# Mutations in a minibinder against a YcxB-like protein

The target is a YcxB-like protein domain-containing protein from Bacteroidota, possibly represented here by a single domain. Its binding site is a largely hydrophobic helical surface, with a few charged residues and an aromatic loop.

Target sequence: MSDKITYYWGNDHLQVKLGKRLMPRIRALFWAEFVVTTGMATIFLLESFYIKADLLRVLSCIGASVLYLLASYRFISRMFFVEELWLDEEYLTIVNRTPFRRTIKRYDWPSVGPLHYVGSPTKTAHPLKGECYDYFGFETQEQLIQNLHHEGNLYFNYAGFPTRFARGLYSWDAEEMVRVMKLFAGHNLRLGPEWKRMVQESWYNNEEEG

Starting minibinder, 67 residues: MSKREFLRELLRFMLRLFRDLPEESGDDDSDRFDFLFHQFLFFFLHQLSDYFPPDVLEELYDILRSA

Structure prediction before any mutation:
């Protein structure tokens, strides 16, 4: 289902491996989009063979092939997305990987604002709002993905610009991860007010064990 | 020509091209293929949606809806 979060302590750094964090519902949505898109490409291709114009048939085959490739690229990139965090005394580094790309972003601690947990996305208008065709459910599907997985469950302002990371992170895993990060980073990592409530709830539940 | 204007004109050109080329087909075949091409473009644009700013994407979808 989701990978366990693993922590590696070094002399001067902490590596946090979040891994692939896909909820079964989100995985199902990625499969549904892929199947519907490739199905549409197939129907379009099959109907193009009833057209007399050879040029149009060739263009349709090329178009369908490109759509198959685009859908595959998007599906694989979303399905095998992996996150890592690297903390050292000077920087918070967020590494995102797919089979096709690796993205590394470094954030110096003085410019990193308080860390917040975001359990649900803000209710904002979908970027494609309007008379977009939703009879295939694309807008509804994108809203569900944004609610459950999209930009990430952790948030901070970096030099006034919002940054989100840690997709698919449940509150109990977030509390544990942030506690470990705070233990390493100390005063460099500032925490928003919501973490006190979450930490208190966790400690209360675990008090009898020790 | 700006990138925005280029994308708009490219989409309009593709829509005209695929409408005009099957003219020798019967009306039913041409109408069905035009409908399917329109839907194909919608799926194609959705797959590329991550690469466009929201205002550009909305404009392109408006062109598809009006065609």
């Amino acid at each position: 289902m989701s990978d366990k979060i693993t922590y590696y302590w070094g002399n001067d750094h902490l590596q946090v491996k979040l891994g692939k964090r896909l909820m079964p519902r989100i995985r199902a949505l990625f499969w549904a989009e892929f199947v519907v898109t490739t199905g549409m490409a197939t129907i379009f291709l099959l109907e193009s063979f009833y057209i007399k114009a050879d040029l149009l048939r060739v263009l349709s085959c090329i178009g369908a092939s490109v759509l198959y490739l685009l859908a595959s690229y998007r599906f694989i990139s979303r399905m095998f997305f992996v996150e890592e965090l690297w903390l050292d005394e000077e920087y918070l580094t967020i590494v995102n990987r797919t089979p096709f790309r690796r993205t590394i972003k470094r954030y110096d601690w003085p410019s990193v604002g308080p860390l917040h947990y975001v359990g649900s996305p803000t209710k904002t208008a979908h970027p494609l709002k309007g008379e977009c065709y939703d009879y295939f459910g694309f807008e509804t599907q994108e809203q569900l993905i944004q609610n459950l997985h999209h930009e990430g469950n952790l948030y901070f302002n970096y030099a006034g610009f919002p940054t989100r990371f840690a997709r698919g992170l449940y509150s109990w895993d977030a509390e544990e991860m942030v506690r470990v990060m705070k233990l390493f980073a100390g005063h460099n990592l500032r925490l928003g007010p919501e973490w006190k409530r979450m930490v208190q709830e966790s400690w209360y539940n675990n008090e009898e064990e020790g | 020509m700006s990138k925005r204007e280029f994308l708009r004109e490219l989409l309009r050109f593709m829509l005209r091209l695929f409408r005009d080329l099957p003219e020798e087909s019967g009306d039913d075949d041409s109408d069905r293929f035009d409908f399917l091409f329109h839907q194909f473009l919608f799926f194609f644009l959705h797959q590329l949606s991550d690469y466009f700013p929201p205002d550009v994407l909305e404009e392109l979808y408006d062109i598809l809806r009006s065609a």

Each mutant derives from the incumbent, the best design so far. All structures are computed, and every gain, loss or unchanged outcome is likewise an estimate rather than a measurement.

## Phe44Ala

Alanine replaces Phe44, which projects from the binder's second helix onto target Val66, Leu67 and Leu70. The modelled interface deteriorates. Alanine only grazes Leu67, and binder Phe42 loses target Phe138. A methyl group is probably too small to cover this aliphatic patch.

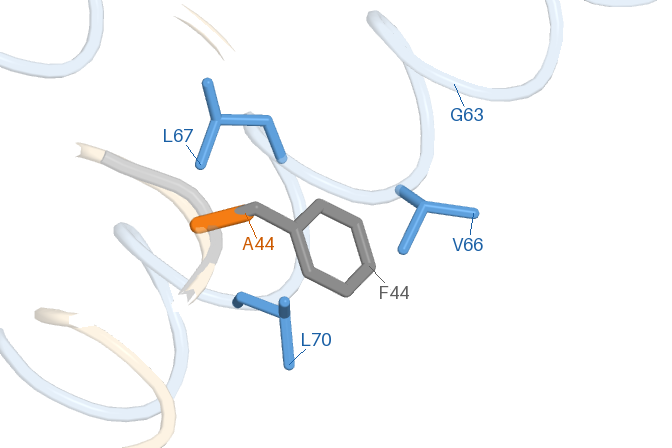
Phe44Ala beside target Val66, Leu67 and Leu70, with the old side chain gray, the new one orange and target residues blue. In every panel, a dashed line is a polar contact in that particular model; the text follows the consensus of the predictions, so the two can differ.

## Phe42Ile

Binder Phe42, in the same helix, rests against target Tyr133 and Phe138 and is changed to isoleucine. By the model, this mutant is far less likely to bind. It cannot be placed reliably, although the original contacts suggest that a branched aliphatic chain substitutes poorly for a ring among aromatic neighbours.

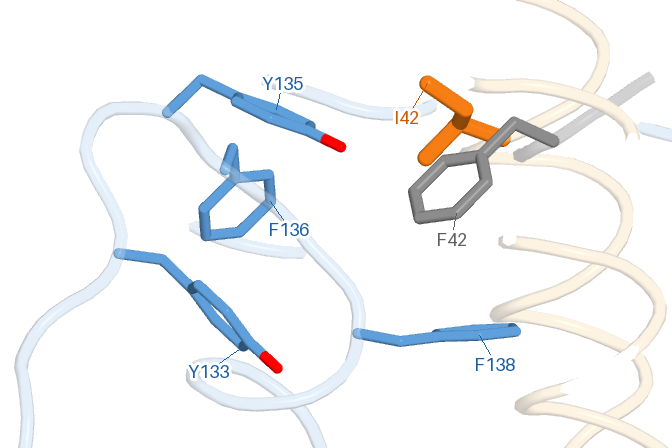
Phe42Ile with target Tyr133, Tyr135, Phe136 and Phe138.

## Phe43Trp

Tryptophan replaces the adjacent binder residue, Phe43, which contacts target Val36, Thr37, Met40, Phe136 and Phe138. The mutation is predicted to be harmful. Tryptophan keeps Val36, Met40 and Phe138, but the binder shifts. Despite some new contacts, its Leu36, Phe42 and His46 all lose packing, perhaps the cost of accommodating a larger ring.

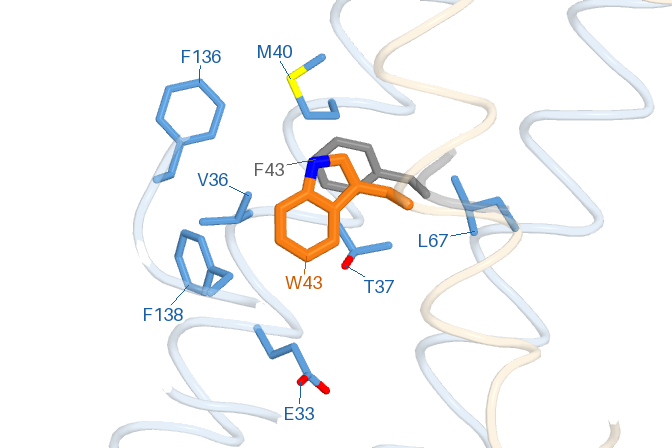
Phe43Trp among target Val36, Thr37, Met40, Phe136 and Phe138.

## Glu58Tyr

Glu58, in the binder's third helix, has no persistent target contact and becomes tyrosine. The result is expected to be a weaker binder. Its placement is uncertain, and the contacts offer no explanation.

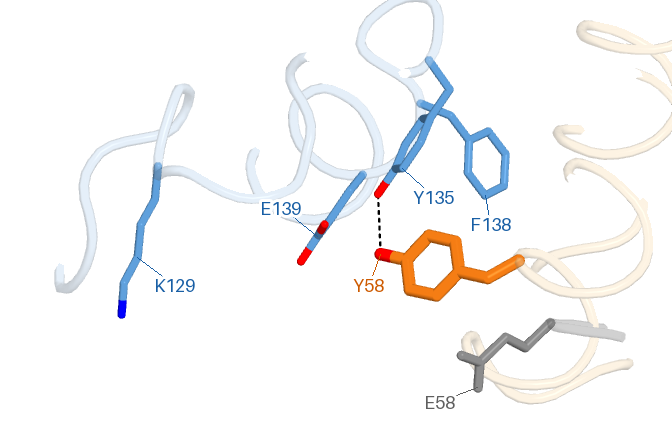
Glu58Tyr with target Lys129, Tyr135, Phe138 and Glu139.

## Phe33Ile

Early in the second helix, binder Phe33 lies against target Phe44, Ser48 and Ile51. Replacing it with isoleucine gives a mutant far inferior by the score. No dependable binding arrangement emerges; possibly isoleucine lacks the reach and flat face needed to span these residues.

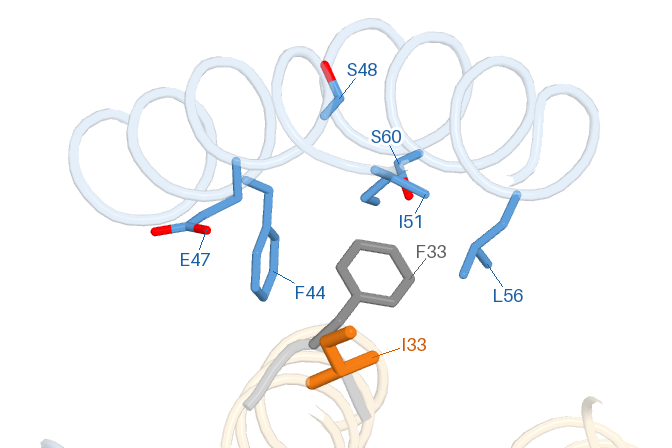
Phe33Ile with target Phe44, Glu47, Ser48 and Ile51.

## Pro22Ala

Alanine replaces Pro22, which sits in the binder's first helix and only brushes target Leu56. The modelled interface improves, and this mutant succeeds the starting design as incumbent.

Ala22 is equally peripheral. Elsewhere, binder Phe33 gains target Glu47 and binder Phe42 gains target Tyr135, while the binder's Leu36 loses some packing and its Gln47 loses a hydrogen bond. Because proline cannot donate a backbone hydrogen bond, the benefit may come from a more regular helix.

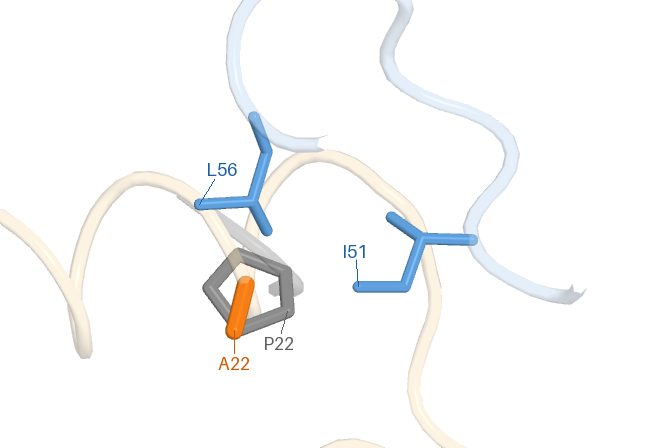
Pro22Ala near target Ile51 and Leu56.

## Phe42His

Histidine replaces binder Phe42, which now contacts target Tyr135, Phe136 and Phe138. The change is predicted to be very harmful. Histidine packs only against target Tyr133, and binder Gln39 loses its hydrogen bond to Tyr135. The smaller, more polar ring probably suits this aromatic cluster poorly.

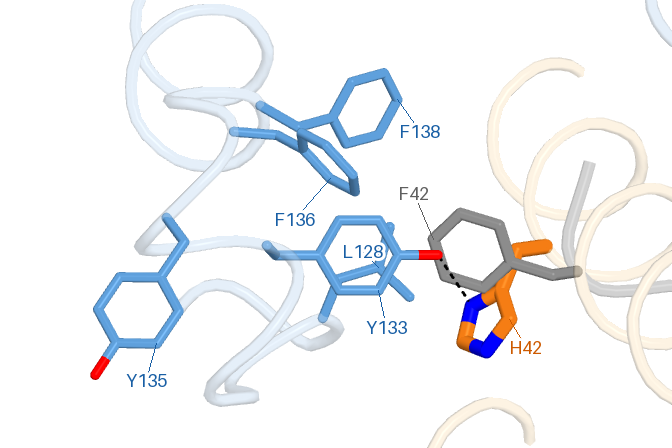
Phe42His with target Tyr133, Tyr135, Phe136 and Phe138.

## Ser25Gly and Phe33Arg

Binder Ser25, a first-helix residue touching target Ala53, becomes glycine, while binder Phe33, against target Phe44, Glu47, Ser48 and Ile51, becomes arginine. The model considers this mutant less likely to bind. Gly25 has no lasting contact, and Arg33 retains only Ile51, forming no salt bridge with Glu47. Lost aromatic packing and added backbone flexibility could both contribute.

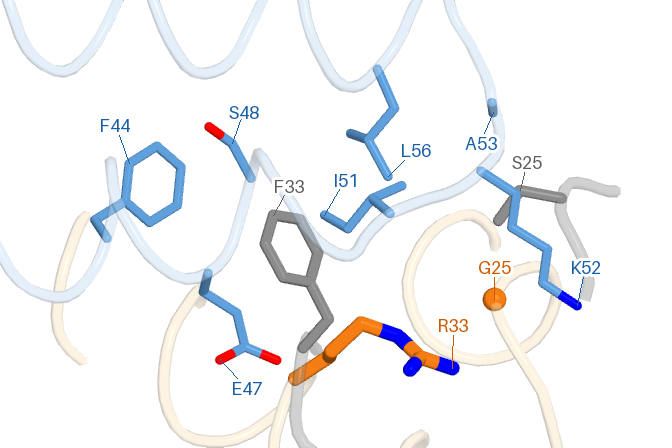
Ser25Gly and Phe33Arg with target Phe44, Glu47, Ser48, Ile51 and Ala53.

## Leu17Thr

Leu17, in the binder's first helix, makes no consistent target contact and is changed to threonine. Binding is expected to be much weaker. Threonine does not engage the target either, so contacts leave the result unexplained. A shorter, polar side chain may undermine the binder's own core.

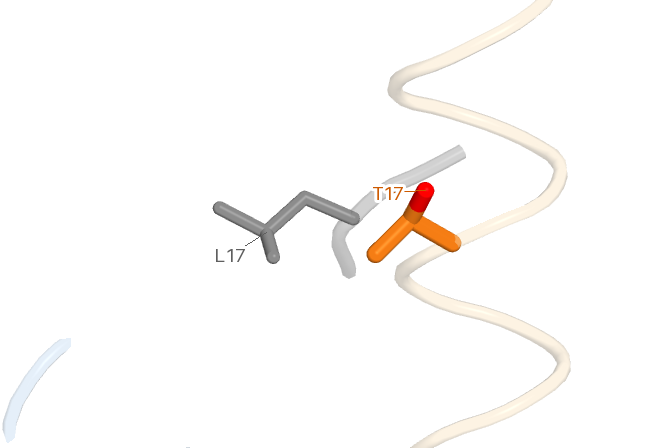
Leu17Thr, with no target residue near enough to draw.

## Phe44Tyr

Tyrosine adds a hydroxyl to binder Phe44, the ring covering target Val66, Leu67 and Leu70. The mutant is inferior by the score. Tyr44 nevertheless keeps those contacts and hydrogen-bonds to the backbone of target Gly63. Elsewhere, binder Ser49 gains a hydrogen bond and binder Tyr61 loses target Tyr133. The new bonds may not repay the cost of stripping water from the hydroxyl.

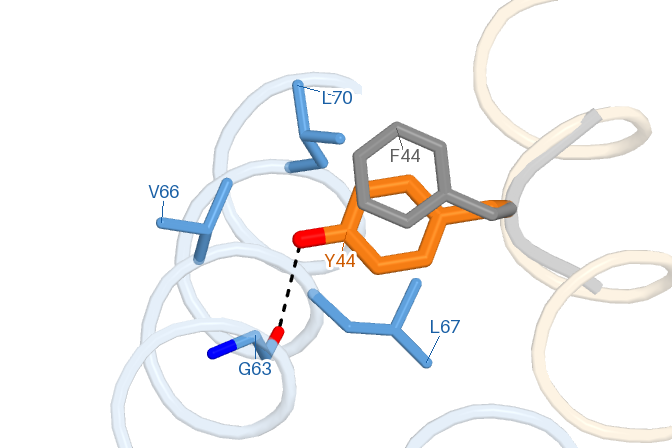
Phe44Tyr beside target Gly63, Val66, Leu67 and Leu70.

## Ala22Gly and Arg32Glu

Binder Ala22, in marginal contact with target Leu56, becomes glycine, and second-helix Arg32, salt-bridged to target Glu47, becomes glutamate. The modelled interface deteriorates sharply, leaving the binder's position unresolved. Charge repulsion from Glu47 is a plausible cause, but glycine may also loosen the first helix, and the effects cannot be separated.

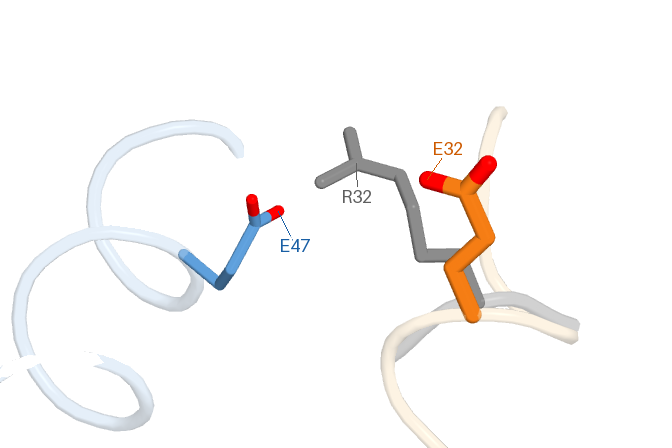
Arg32Glu with target Glu47.

## Asp29Arg and Pro53Ser

Arginine replaces Asp29 in the binder's second helix, and serine replaces Pro53 in the following loop. Neither original residue steadily touches the target. The mutant is more likely to bind, by the model, and becomes the incumbent, with Ala22 retained.

Arg29 forms a salt bridge with target Glu47 and leans on target Tyr50, whereas Ser53 remains uninvolved. Binder Phe18, Arg32 and Leu36 gain packing, though binder Phe42 loses target Phe138. Exchanging a negative charge for a positive one near Glu47 plausibly helps, but a contribution from the loop cannot be excluded.

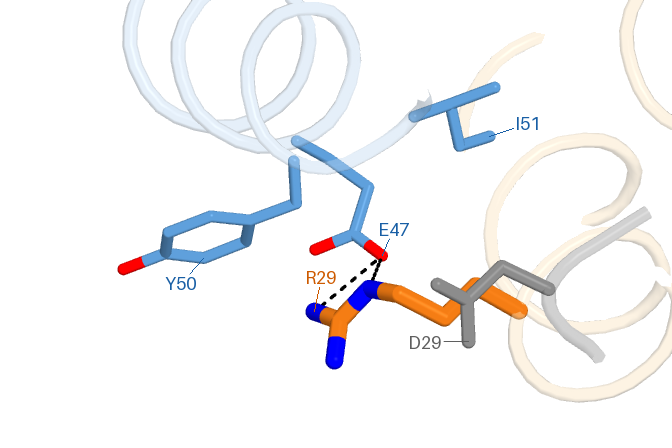
Asp29Arg with target Glu47, Tyr50 and Ile51.

## Ser25Ala and Glu58Ala

Alanines replace binder Ser25, which now skims target Ile51, Lys52 and Ala53, and binder Glu58, which brushes target Tyr133. The pair is predicted to be harmless, but brings no advantage and is not kept. Ala25 preserves the faint contacts, and Ala58 grazes target Pro127. Binder Phe42 and Tyr61 gain some packing. Neither original side chain seems essential.

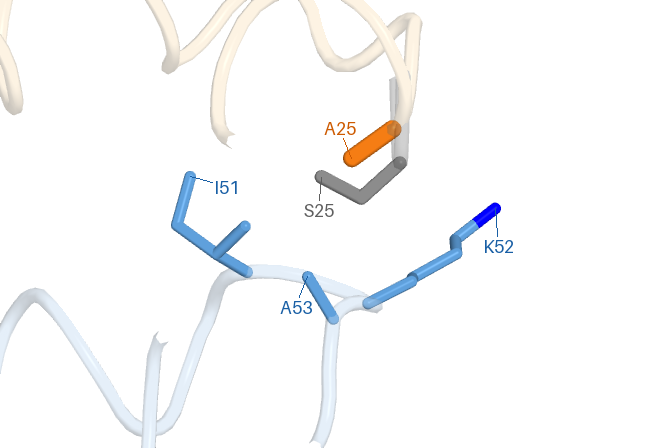
Ser25Ala near target Ile51, Lys52 and Ala53.

## Ser66Asn

Ser66, at the end of the binder's third helix, lacks a regular target partner and becomes asparagine. The mutant is about level by the score, and the incumbent stays. Asn66 also finds no partner, as might suit a tolerant polar position. Binder Glu58 approaches the like-charged target Glu131 without evident cost.

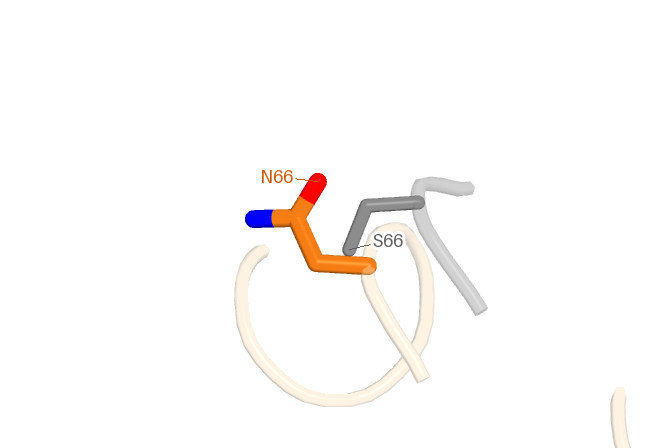
Ser66Asn, with no target residue within drawing range.

## Phe42His in the Arg29, Ser53 background

Histidine again replaces binder Phe42, whose packing partner in this incumbent is target Tyr135 alone. A much weaker binder is expected. His42 merely grazes target Cys132, the binder shifts, and its Gln47 loses the hydrogen bond to target Glu33. Even with less packing, phenylalanine appears to help hold the helix in place.

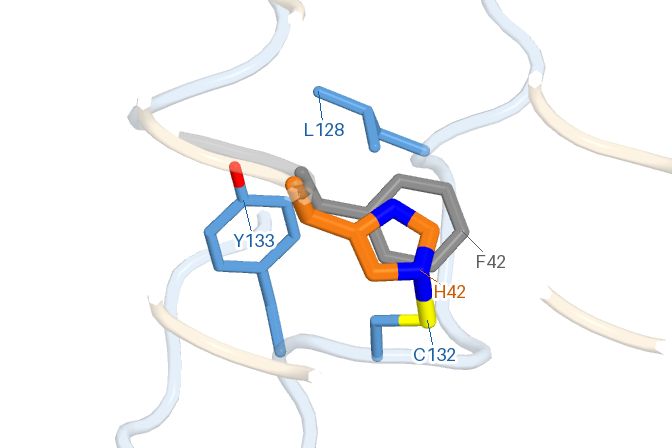
Phe42His with target Leu128, Cys132 and Tyr133, the old binder superimposed on the new pose.

## Leu17Met and Glu58Leu

Binder Leu17, now lightly touching target Leu59, becomes methionine, and binder Glu58, at the fringe of target Tyr133, becomes leucine. Together they are predicted to be harmful. Met17 keeps its faint contact, while Leu58 makes none consistently. Binder Phe40 loses target Ala41, and binder Gln47 loses its bond to target Glu33. Altered packing within the binder may be responsible, but neither mutation is tested alone.

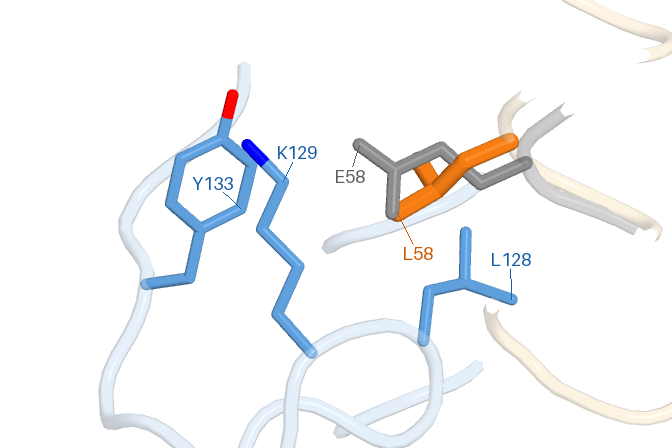
Glu58Leu with target Leu128, Lys129 and Tyr133.

## Pro22Ala, Asp29Arg and Pro53Ser together

The best design carries these three mutations. It is far superior to the start by the score, and its interface is predicted with confidence.

Final sequence: MSKREFLRELLRFMLRLFRDLAEESGDDRSDRFDFLFHQFLFFFLHQLSDYFSPDVLEELYDILRSA

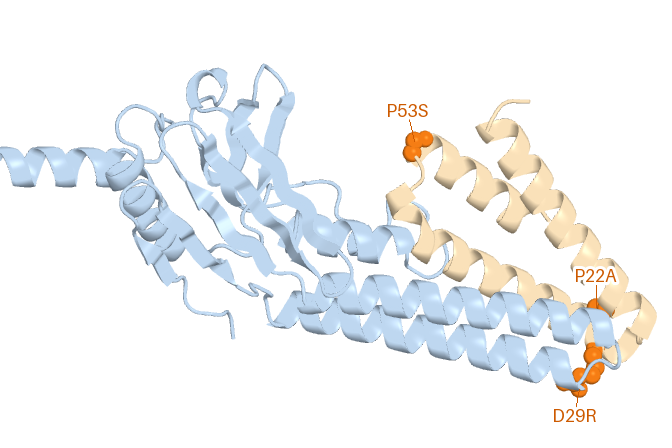
The final complex, with the target pale blue, the binder pale orange and the side chains from Pro22Ala, Asp29Arg and Pro53Ser as orange spheres.

The predictions favor an interface carried by the binder's second helix, with phenylalanine at position 33 against target Phe44 and Ile51, at 42 against the aromatic loop, at 43 against target Val36 and Met40, and at 44 against target Val66, Leu67 and Leu70. They also favor designs with arginines at 29 and 32 facing target Glu47, although neither position is varied alone.

Other binder residues contribute in the model but are untested by mutation. Phe18, Leu21, Leu36, Phe37, Phe40 and Leu48 extend the hydrophobic surface, while His46, Gln47, Ser49 and Asp50 supply polar partners for target Glu33, Thr37 and Arg74.

In the supporting first helix, the predictions favor leucine at 17 and alanine at 22. They disfavor shrinking, enlarging or adding polarity to the tested phenylalanines, even in exchange for a hydrogen bond, and suggest avoiding negative charge near target Glu47.